# Substitutions in an antibody Fv against a pollen Ole e 1 family protein

The target was a pollen Ole e 1 allergen and extensin family protein from Brassiceae.

Target sequence: MAQRITTLVMLIEILFLVNYVSQFATTAADNDGDVIHVAGKVMCQDCTLNYDKWINGSEPIKGAVVSITCMDERERVRYYGSDKTDERGQFDLILDKVLYGGKNLKPKLCTVRLVSSPDKSCDIPTDFGNGQSGVKLVQPFMVFKDLVKFVVGPFYYTTPMCETPKYENNY

Starting Fv, with the heavy chain (HC) and light chain (LC) each numbered sequentially: VH: EVQLVQSGAEVKKPGASVKVSCKASGYTFTRFPMHWVRQAPGQGLEWIGGIDPLDGEAVYRRKFQGRVTMTADTSTSTVYMELSSLRSEDTAVYYCARLLPPSSLDVWGQGTLVTVSS VL: DVQVTQSPSSLSASVGDRVTITCRSSQSLKSRLGYDTLSWYLHKPGKAPQLLIYEASKRASGVPDRFSGSGSGTDFTLTISSLQPEDFATYYCMQSYGDRFTFGQGTKVEIK

Folding the sequences together gives this model.
Amino acid sequence: MAQRITTLVMLIEILFLVNYVSQFATTAADNDGDVIHVAGKVMCQDCTLNYDKWINGSEPIKGAVVSITCMDERERVRYYGSDKTDERGQFDLILDKVLYGGKNLKPKLCTVRLVSSPDKSCDIPTDFGNGQSGVKLVQPFMVFKDLVKFVVGPFYYTTPMCETPKYENNY
Amino acid sequence: EVQLVQSGAEVKKPGASVKVSCKASGYTFTRFPMHWVRQAPGQGLEWIGGIDPLDGEAVYRRKFQGRVTMTADTSTSTVYMELSSLRSEDTAVYYCARLLPPSSLDVWGQGTLVTVSS
Amino acid sequence: DVQVTQSPSSLSASVGDRVTITCRSSQSLKSRLGYDTLSWYLHKPGKAPQLLIYEASKRASGVPDRFSGSGSGTDFTLTISSLQPEDFATYYCMQSYGDRFTFGQGTKVEIK
């Protein structure tokens, strides 16, 4: 019973995300909004399991720190922010469109990165989802009247002694 | 490792000027503003001002306007603070600190003692 | 300029004590996004100041969990949950609303 309820909740959340994506894909609004949200997840990949569907090997990390660094066209940092993930591994970085010094933020000049994991059993960063190399805010996920939302990741940490994930060979 | 290394202690007479340097390493110098903070003996921390090292734009606390000049040399990754018309109350330890935009001073230099005495 | 006032000016405490320090601003330090432009610093004689807390409640890198910040708008608190020998120092809040910054007058935490 608990497993079926959890599955239903996850499916409902996926449906909400799909609806948001569909709305965004059809409406590239001119509204810049005053507020930008950057959402995503931080997950632990347990590489000790056999190669399989990657859902089986990942669990959310609570309290992981994710950062955003926004620059201007002259490569000066105008904003740095961070957020900690919740119990579902979710973060939400919130930015004012007006950067330090009164200039407008250009999302494509913002980069989102992993900072830290509080879980000592899962604190080795990977670049799956580009959490180490960084993700730039290029394509909005949703545009509302006063708000633009981006979705990045998921980002992954792994456990000690993990190897780079391997794919099955066809030979 | 991010580091700010300041010039050595100075002794000056009233009416003179002092120029303190702050050399940055371990990060891209032009990406972050640099600020100056001082502490006079028996007093608290006092913000003096800050400079954008890329274009040299500076903002000063109003009480220092006209006496302080901040400059940056990108070729040496060094910020300078010059305080003129020194008085005995300018005796203090002067710190440089990097601004983590928008609002916090995350890395500090070791401090430079400036003594103003006859 | 925006002013910040700390309370108390000094306090005496023993190792293991819970310490609270307050900072009050002459105007709201809340940004348009709802985060607060207030930070906390630790300063020991002969050493550089150290950032402890930014955005009122976020711990800086390497700062122990016993330090926490709280409050919003005009009223802020730094809490040390269990004072350690290395925590005897002077603590400052700093407001950074806009382009000119102001420190509080400091709170000296002394061994009892």

All structures and binding effects here are computed estimates that experiments would need to confirm.

## Trial 1: HC P102F

With HC P102F in place, the binder was predicted to fall far short of the parent sequence, meaning the best design so far. HC Pro102, in CDR-H3, had rested against the target's Tyr79 and Tyr100. With phenylalanine, no reliable binding pose emerged, suggesting that the loop needed proline's shape or rigidity.

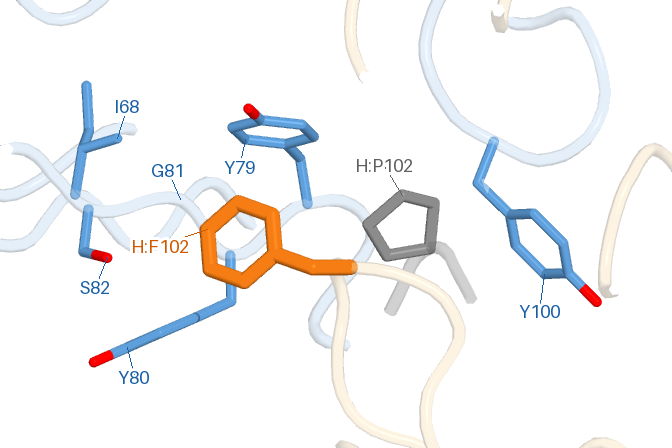
HC P102F is overlaid on the parent pose, with the old side chain gray, the new one orange and target residues, including Tyr79 and Tyr100, blue. Dashes in these pictures mark polar contacts in a single prediction; only those that persist from model to model count as bonds in the text.

## Trial 2: LC R32D

LC R32D probably left the binder holding the target far less tightly, according to the prediction. In CDR-L1, LC Arg32 had formed salt bridges with the target's Asp34 and Asp96. The variant could not be placed with confidence, plausibly because reversing the charge turned attraction into repulsion.

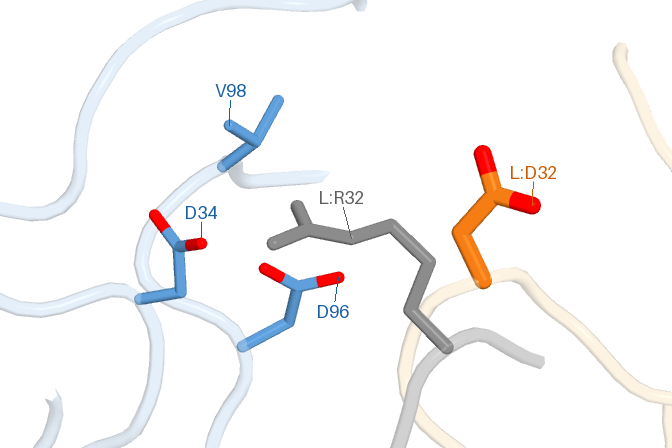
LC R32D is overlaid on the parent pose near target Asp34, Asp96 and Val98.

## Trial 3: LC L33V

With LC L33V, the binder ranked above the parent sequence in predicted binding. LC Leu33, in CDR-L1, had touched the target's Val35, Leu95 and Asp96, and valine kept Leu95 and Asp96. The shorter side chain may have fitted more comfortably, though the contacts alone did not explain the gain. The substitution was carried forward.

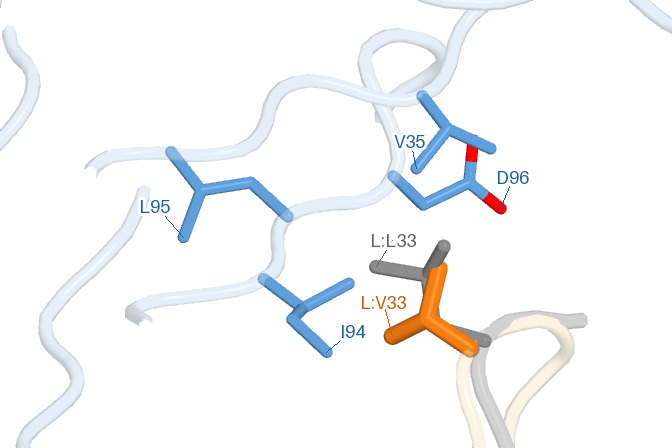
LC L33V is shown with target Val35, Leu95 and Asp96.

## Trial 4: HC F32L

When HC F32L was introduced, predicted binding weakened sharply. HC Phe32, in CDR-H1, had lain against the target's Val77, and the leucine variant had no dependable pose. Hydrophobicity alone apparently could not replace the broad, flat ring.

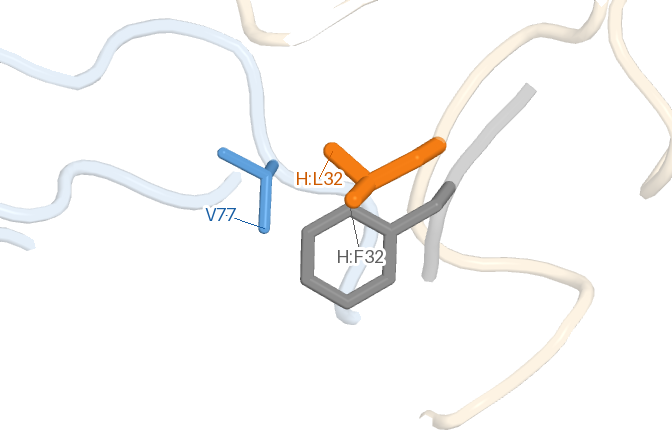
HC F32L is shown beside target Val77.

## Trial 5: HC S104L and LC Y54I

With HC S104L and LC Y54I in place, the binder was predicted to outbind the parent sequence. HC position 104, in CDR-H3, made no lasting target contact before or after. In the framework, LC Tyr54 had hydrogen-bonded to the target's Ser82, whereas isoleucine found no steady partner.

Elsewhere, LC Asp99 in CDR-L3 gained contact with the target's Tyr100, so the benefit may have come indirectly through a shift in the loops. Both substitutions were kept, and neither could be credited alone.

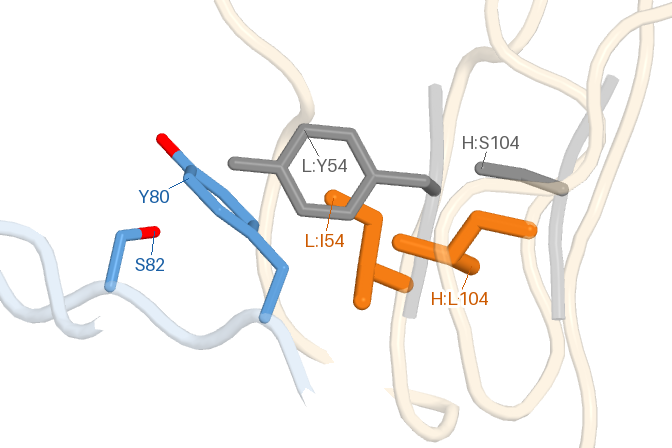
HC S104L and LC Y54I are shown with target Tyr80 and Ser82.

## Trial 6: HC L100F

HC L100F was expected to leave the binder gripping the target less tightly. Leucine and phenylalanine at this CDR-H3 position both met the target's Tyr80, so the contacts offered no clear explanation. The larger, stiffer ring may have fitted less well.

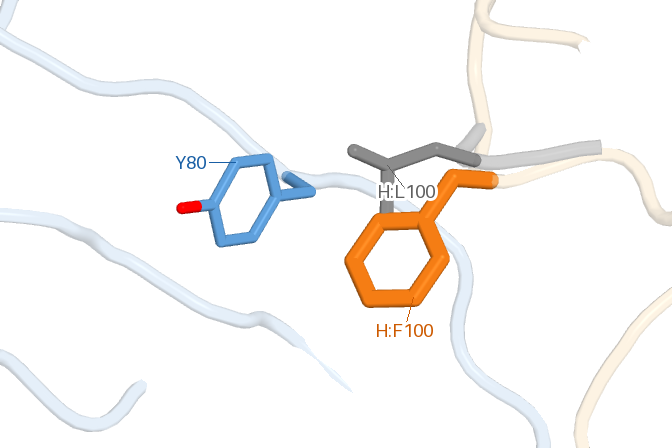
HC L100F is shown beside target Tyr80.

## Trial 7: HC P102G

With HC P102G, the binder ranked far below the parent sequence in computed binding. HC Pro102 had sat against the target's Tyr79, while the glycine variant's placement was uncertain. Glycine removes the side chain and frees the backbone, and either change could have unsettled CDR-H3.

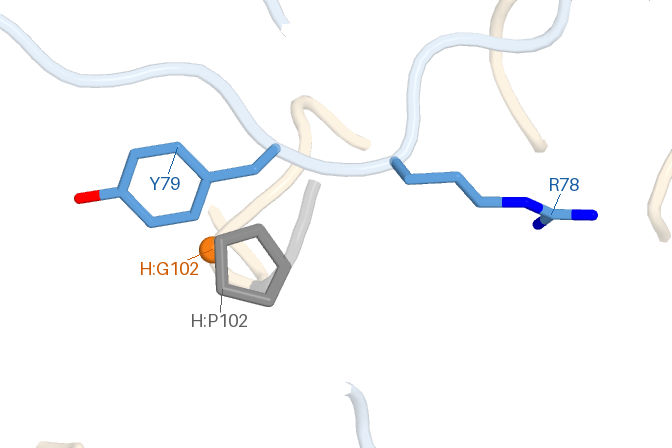
HC P102G is overlaid on the parent pose near target Arg78 and Tyr79.

## Trial 8: LC Y35K

When LC Y35K was introduced, predicted binding improved. LC Tyr35, in CDR-L1, had only grazed the target's Tyr79. Lysine hydrogen-bonded to that residue and to the backbone of target Ile94, and also lay against Ile94. Its flexible chain probably supplied packing while bringing the amino group within reach of these acceptors. This variant became the parent sequence.

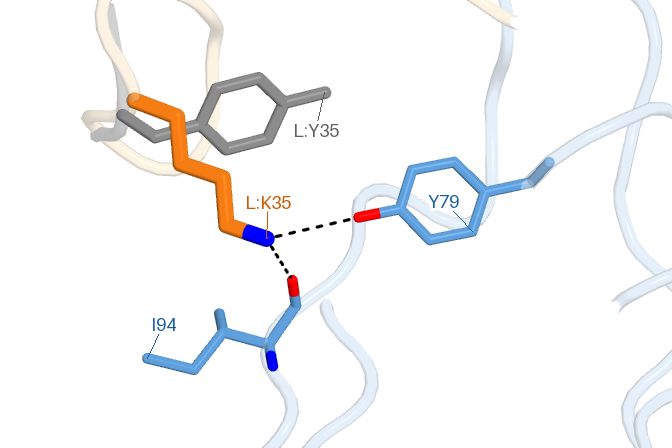
LC Y35K is shown with target Tyr79 and Ile94.

## Trial 9: HC L54F

With HC L54F in place, the binder was predicted to underperform the parent sequence. HC Leu54, in CDR-H2, had nestled against the target's Arg74 and Arg76, and phenylalanine did the same. The unchanged partners left the cause unclear, though leucine may have better matched the arginines' nonpolar stems.

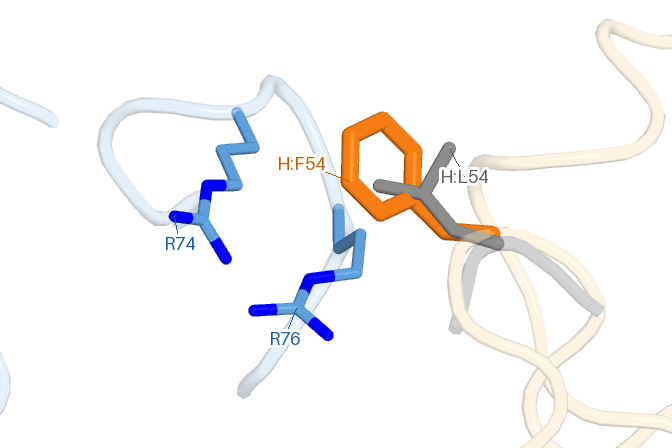
HC L54F is shown with target Arg74 and Arg76.

## Trial 10: HC R31I and HC P101A

Together, HC R31I and HC P101A left the binder with a far weaker predicted hold on the target. HC Arg31, in CDR-H1, had touched the target's Met71, formed a salt bridge with Glu75 and shared a backbone hydrogen bond with Val77. HC Pro101, in CDR-H3, had pressed against the target's Val77 and Arg78 and bonded backbone to backbone with Tyr80.

The variant yielded no trustworthy pose. Losing the charge, the proline's rigidity or both could have been responsible.

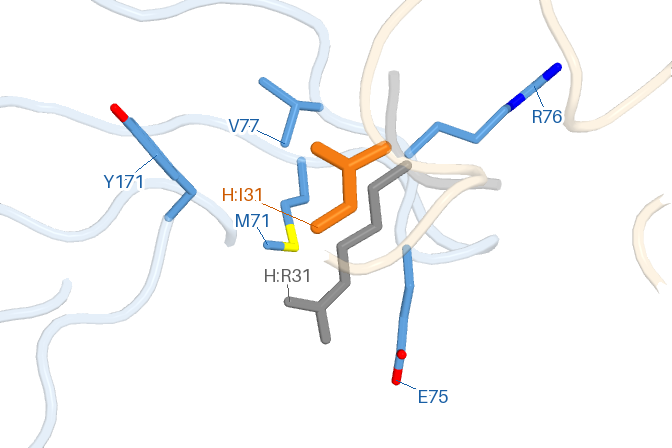
HC R31I is overlaid on the parent pose near target Met71, Glu75 and Val77.

## Trial 11: LC K35W

With LC K35W, the binder ranked below the parent sequence in modelled binding. Lysine's hydrogen bonds to the target's Tyr79 and Ile94 disappeared, and tryptophan made no persistent contact. The bulky ring probably could not follow lysine's path to those partners.

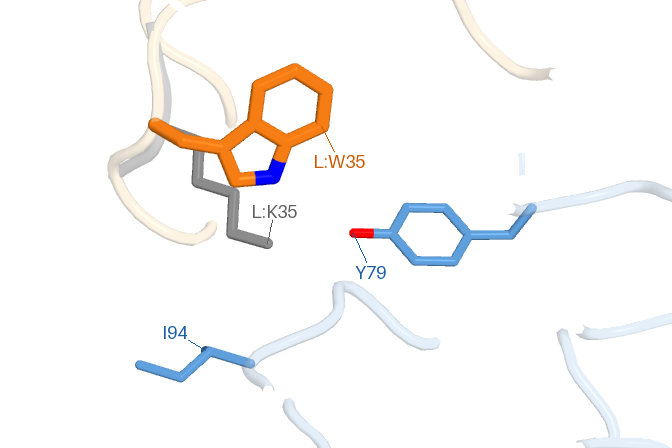
LC K35W is shown with target Tyr79 and Ile94.

## Trial 12: LC K35F

When LC K35F was introduced, predicted binding weakened. Phenylalanine preserved the packing against target Ile94 but lost the hydrogen bonds to its backbone and to Tyr79. This suggested that lysine's polar tip mattered.

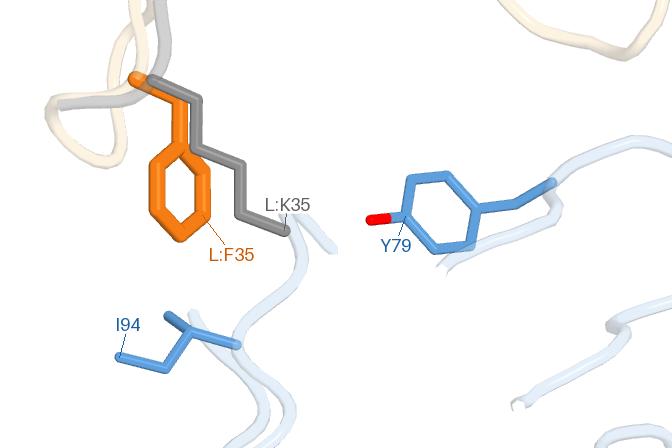
LC K35F is shown with target Tyr79 and Ile94.

## Trial 13: HC L54N

With HC L54N in place, the binder was predicted to trail the parent sequence. Asparagine stayed against the target's Arg76 and replaced leucine's packing against Arg74 with a hydrogen bond. That bond may not have repaid the lost nonpolar contact and the cost of stripping water from an amide.

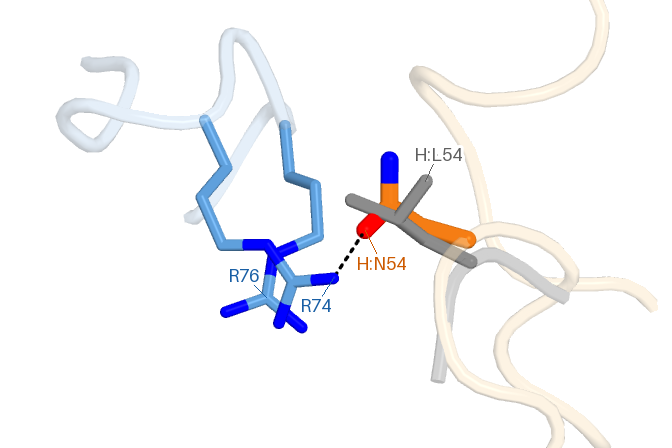
HC L54N is shown with target Arg74 and Arg76.

## Trial 14: HC P101L

HC P101L was expected to leave the binder far more loosely attached. Proline had contacted the target's Val77 and Arg78 and the backbone of Tyr80, but leucine gave no convincing bound arrangement. The proline ring likely held CDR-H3 in shape against this target strand.

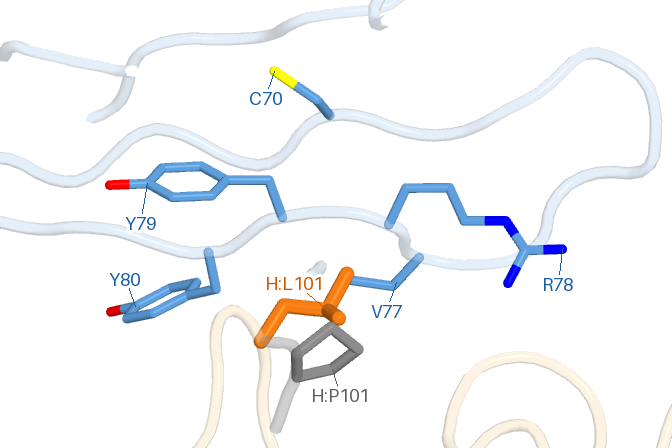
HC P101L is overlaid on the parent pose near target Val77, Arg78 and Tyr80.

## Trial 15: LC V33W

With LC V33W, the binder ranked below the parent sequence in predicted affinity. LC Val33 by then touched the target's Val35 and Asp96, as did tryptophan. However, neighbouring LC Arg32 lost its packing against target Asp96, suggesting that the large ring crowded the loop.

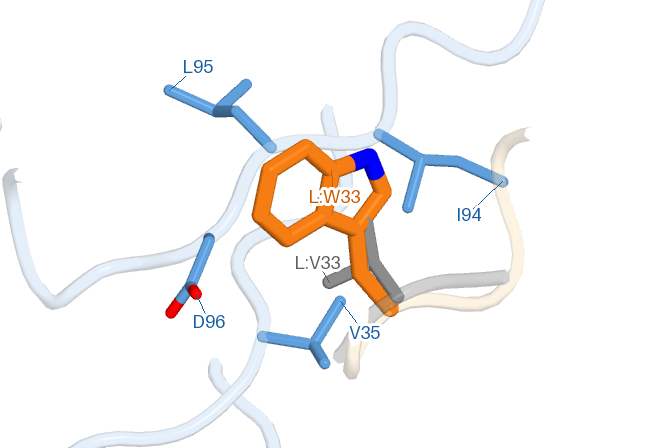
LC V33W is shown with target Val35, Leu95 and Asp96.

## Trial 16: HC P102Y

When HC P102Y was introduced, computed binding dropped steeply. Proline had leaned on the target's Tyr79, whereas the tyrosine variant could not be positioned reliably. Since phenylalanine and glycine had fared similarly, losing proline's geometry seemed a better explanation than bulk alone.

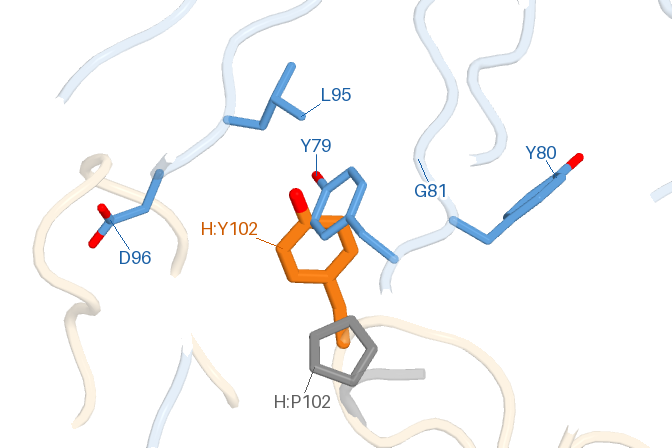
HC P102Y is overlaid on the parent pose near target Tyr79, Tyr80 and Gly81.

## The final design: HC S104L with LC L33V, Y35K and Y54I

The best design came from trial 8 and was predicted to bind far better than the starting Fv, with a confidently modelled interface.

Final sequence: VH: EVQLVQSGAEVKKPGASVKVSCKASGYTFTRFPMHWVRQAPGQGLEWIGGIDPLDGEAVYRRKFQGRVTMTADTSTSTVYMELSSLRSEDTAVYYCARLLPPSLLDVWGQGTLVTVSS VL: DVQVTQSPSSLSASVGDRVTITCRSSQSLKSRVGKDTLSWYLHKPGKAPQLLIIEASKRASGVPDRFSGSGSGTDFTLTISSLQPEDFATYYCMQSYGDRFTFGQGTKVEIK

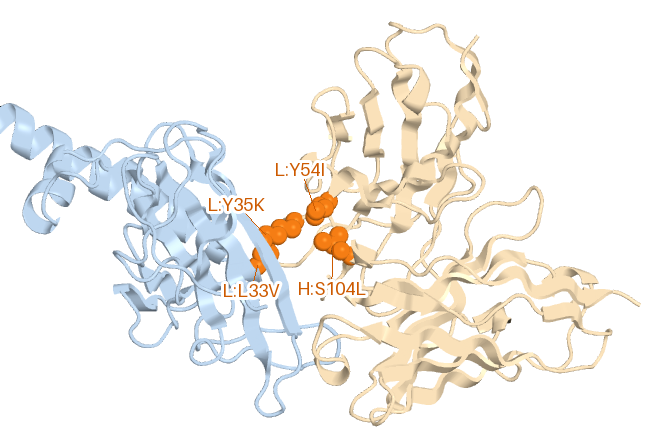
The final complex is shown with the target pale blue, the binder pale orange and the side chains that differ from the start as orange spheres.

## What this target wants from a binder

Along the target's Val77 to Tyr80, the predictions favored prolines at HC 101 and 102, leucine at HC 100 and an aromatic phenylalanine at HC 32. Against target Arg74 and Arg76, they preferred leucine at HC 54 to a larger or polar replacement. Complementary charges accompanied these contacts, though none was tested alone: HC Arg31 met target Glu75, and HC Asp52 and Asp55 met target Arg76.

On the light chain, the predictions favored positive Arg32 facing target Asp34 and Asp96, compact Val33 beside it, and Lys35 donating hydrogen bonds to target Tyr79 and Ile94. HC Leu104 and LC Ile54 were favored as a pair, despite lacking steady target contacts.

The changes most worth avoiding, by predicted cost, were replacing either CDR-H3 proline, swapping HC Phe32 for leucine and reversing the charge of LC Arg32. Aromatic rings at HC 54, HC 100, LC 33 and LC 35 were also disfavored.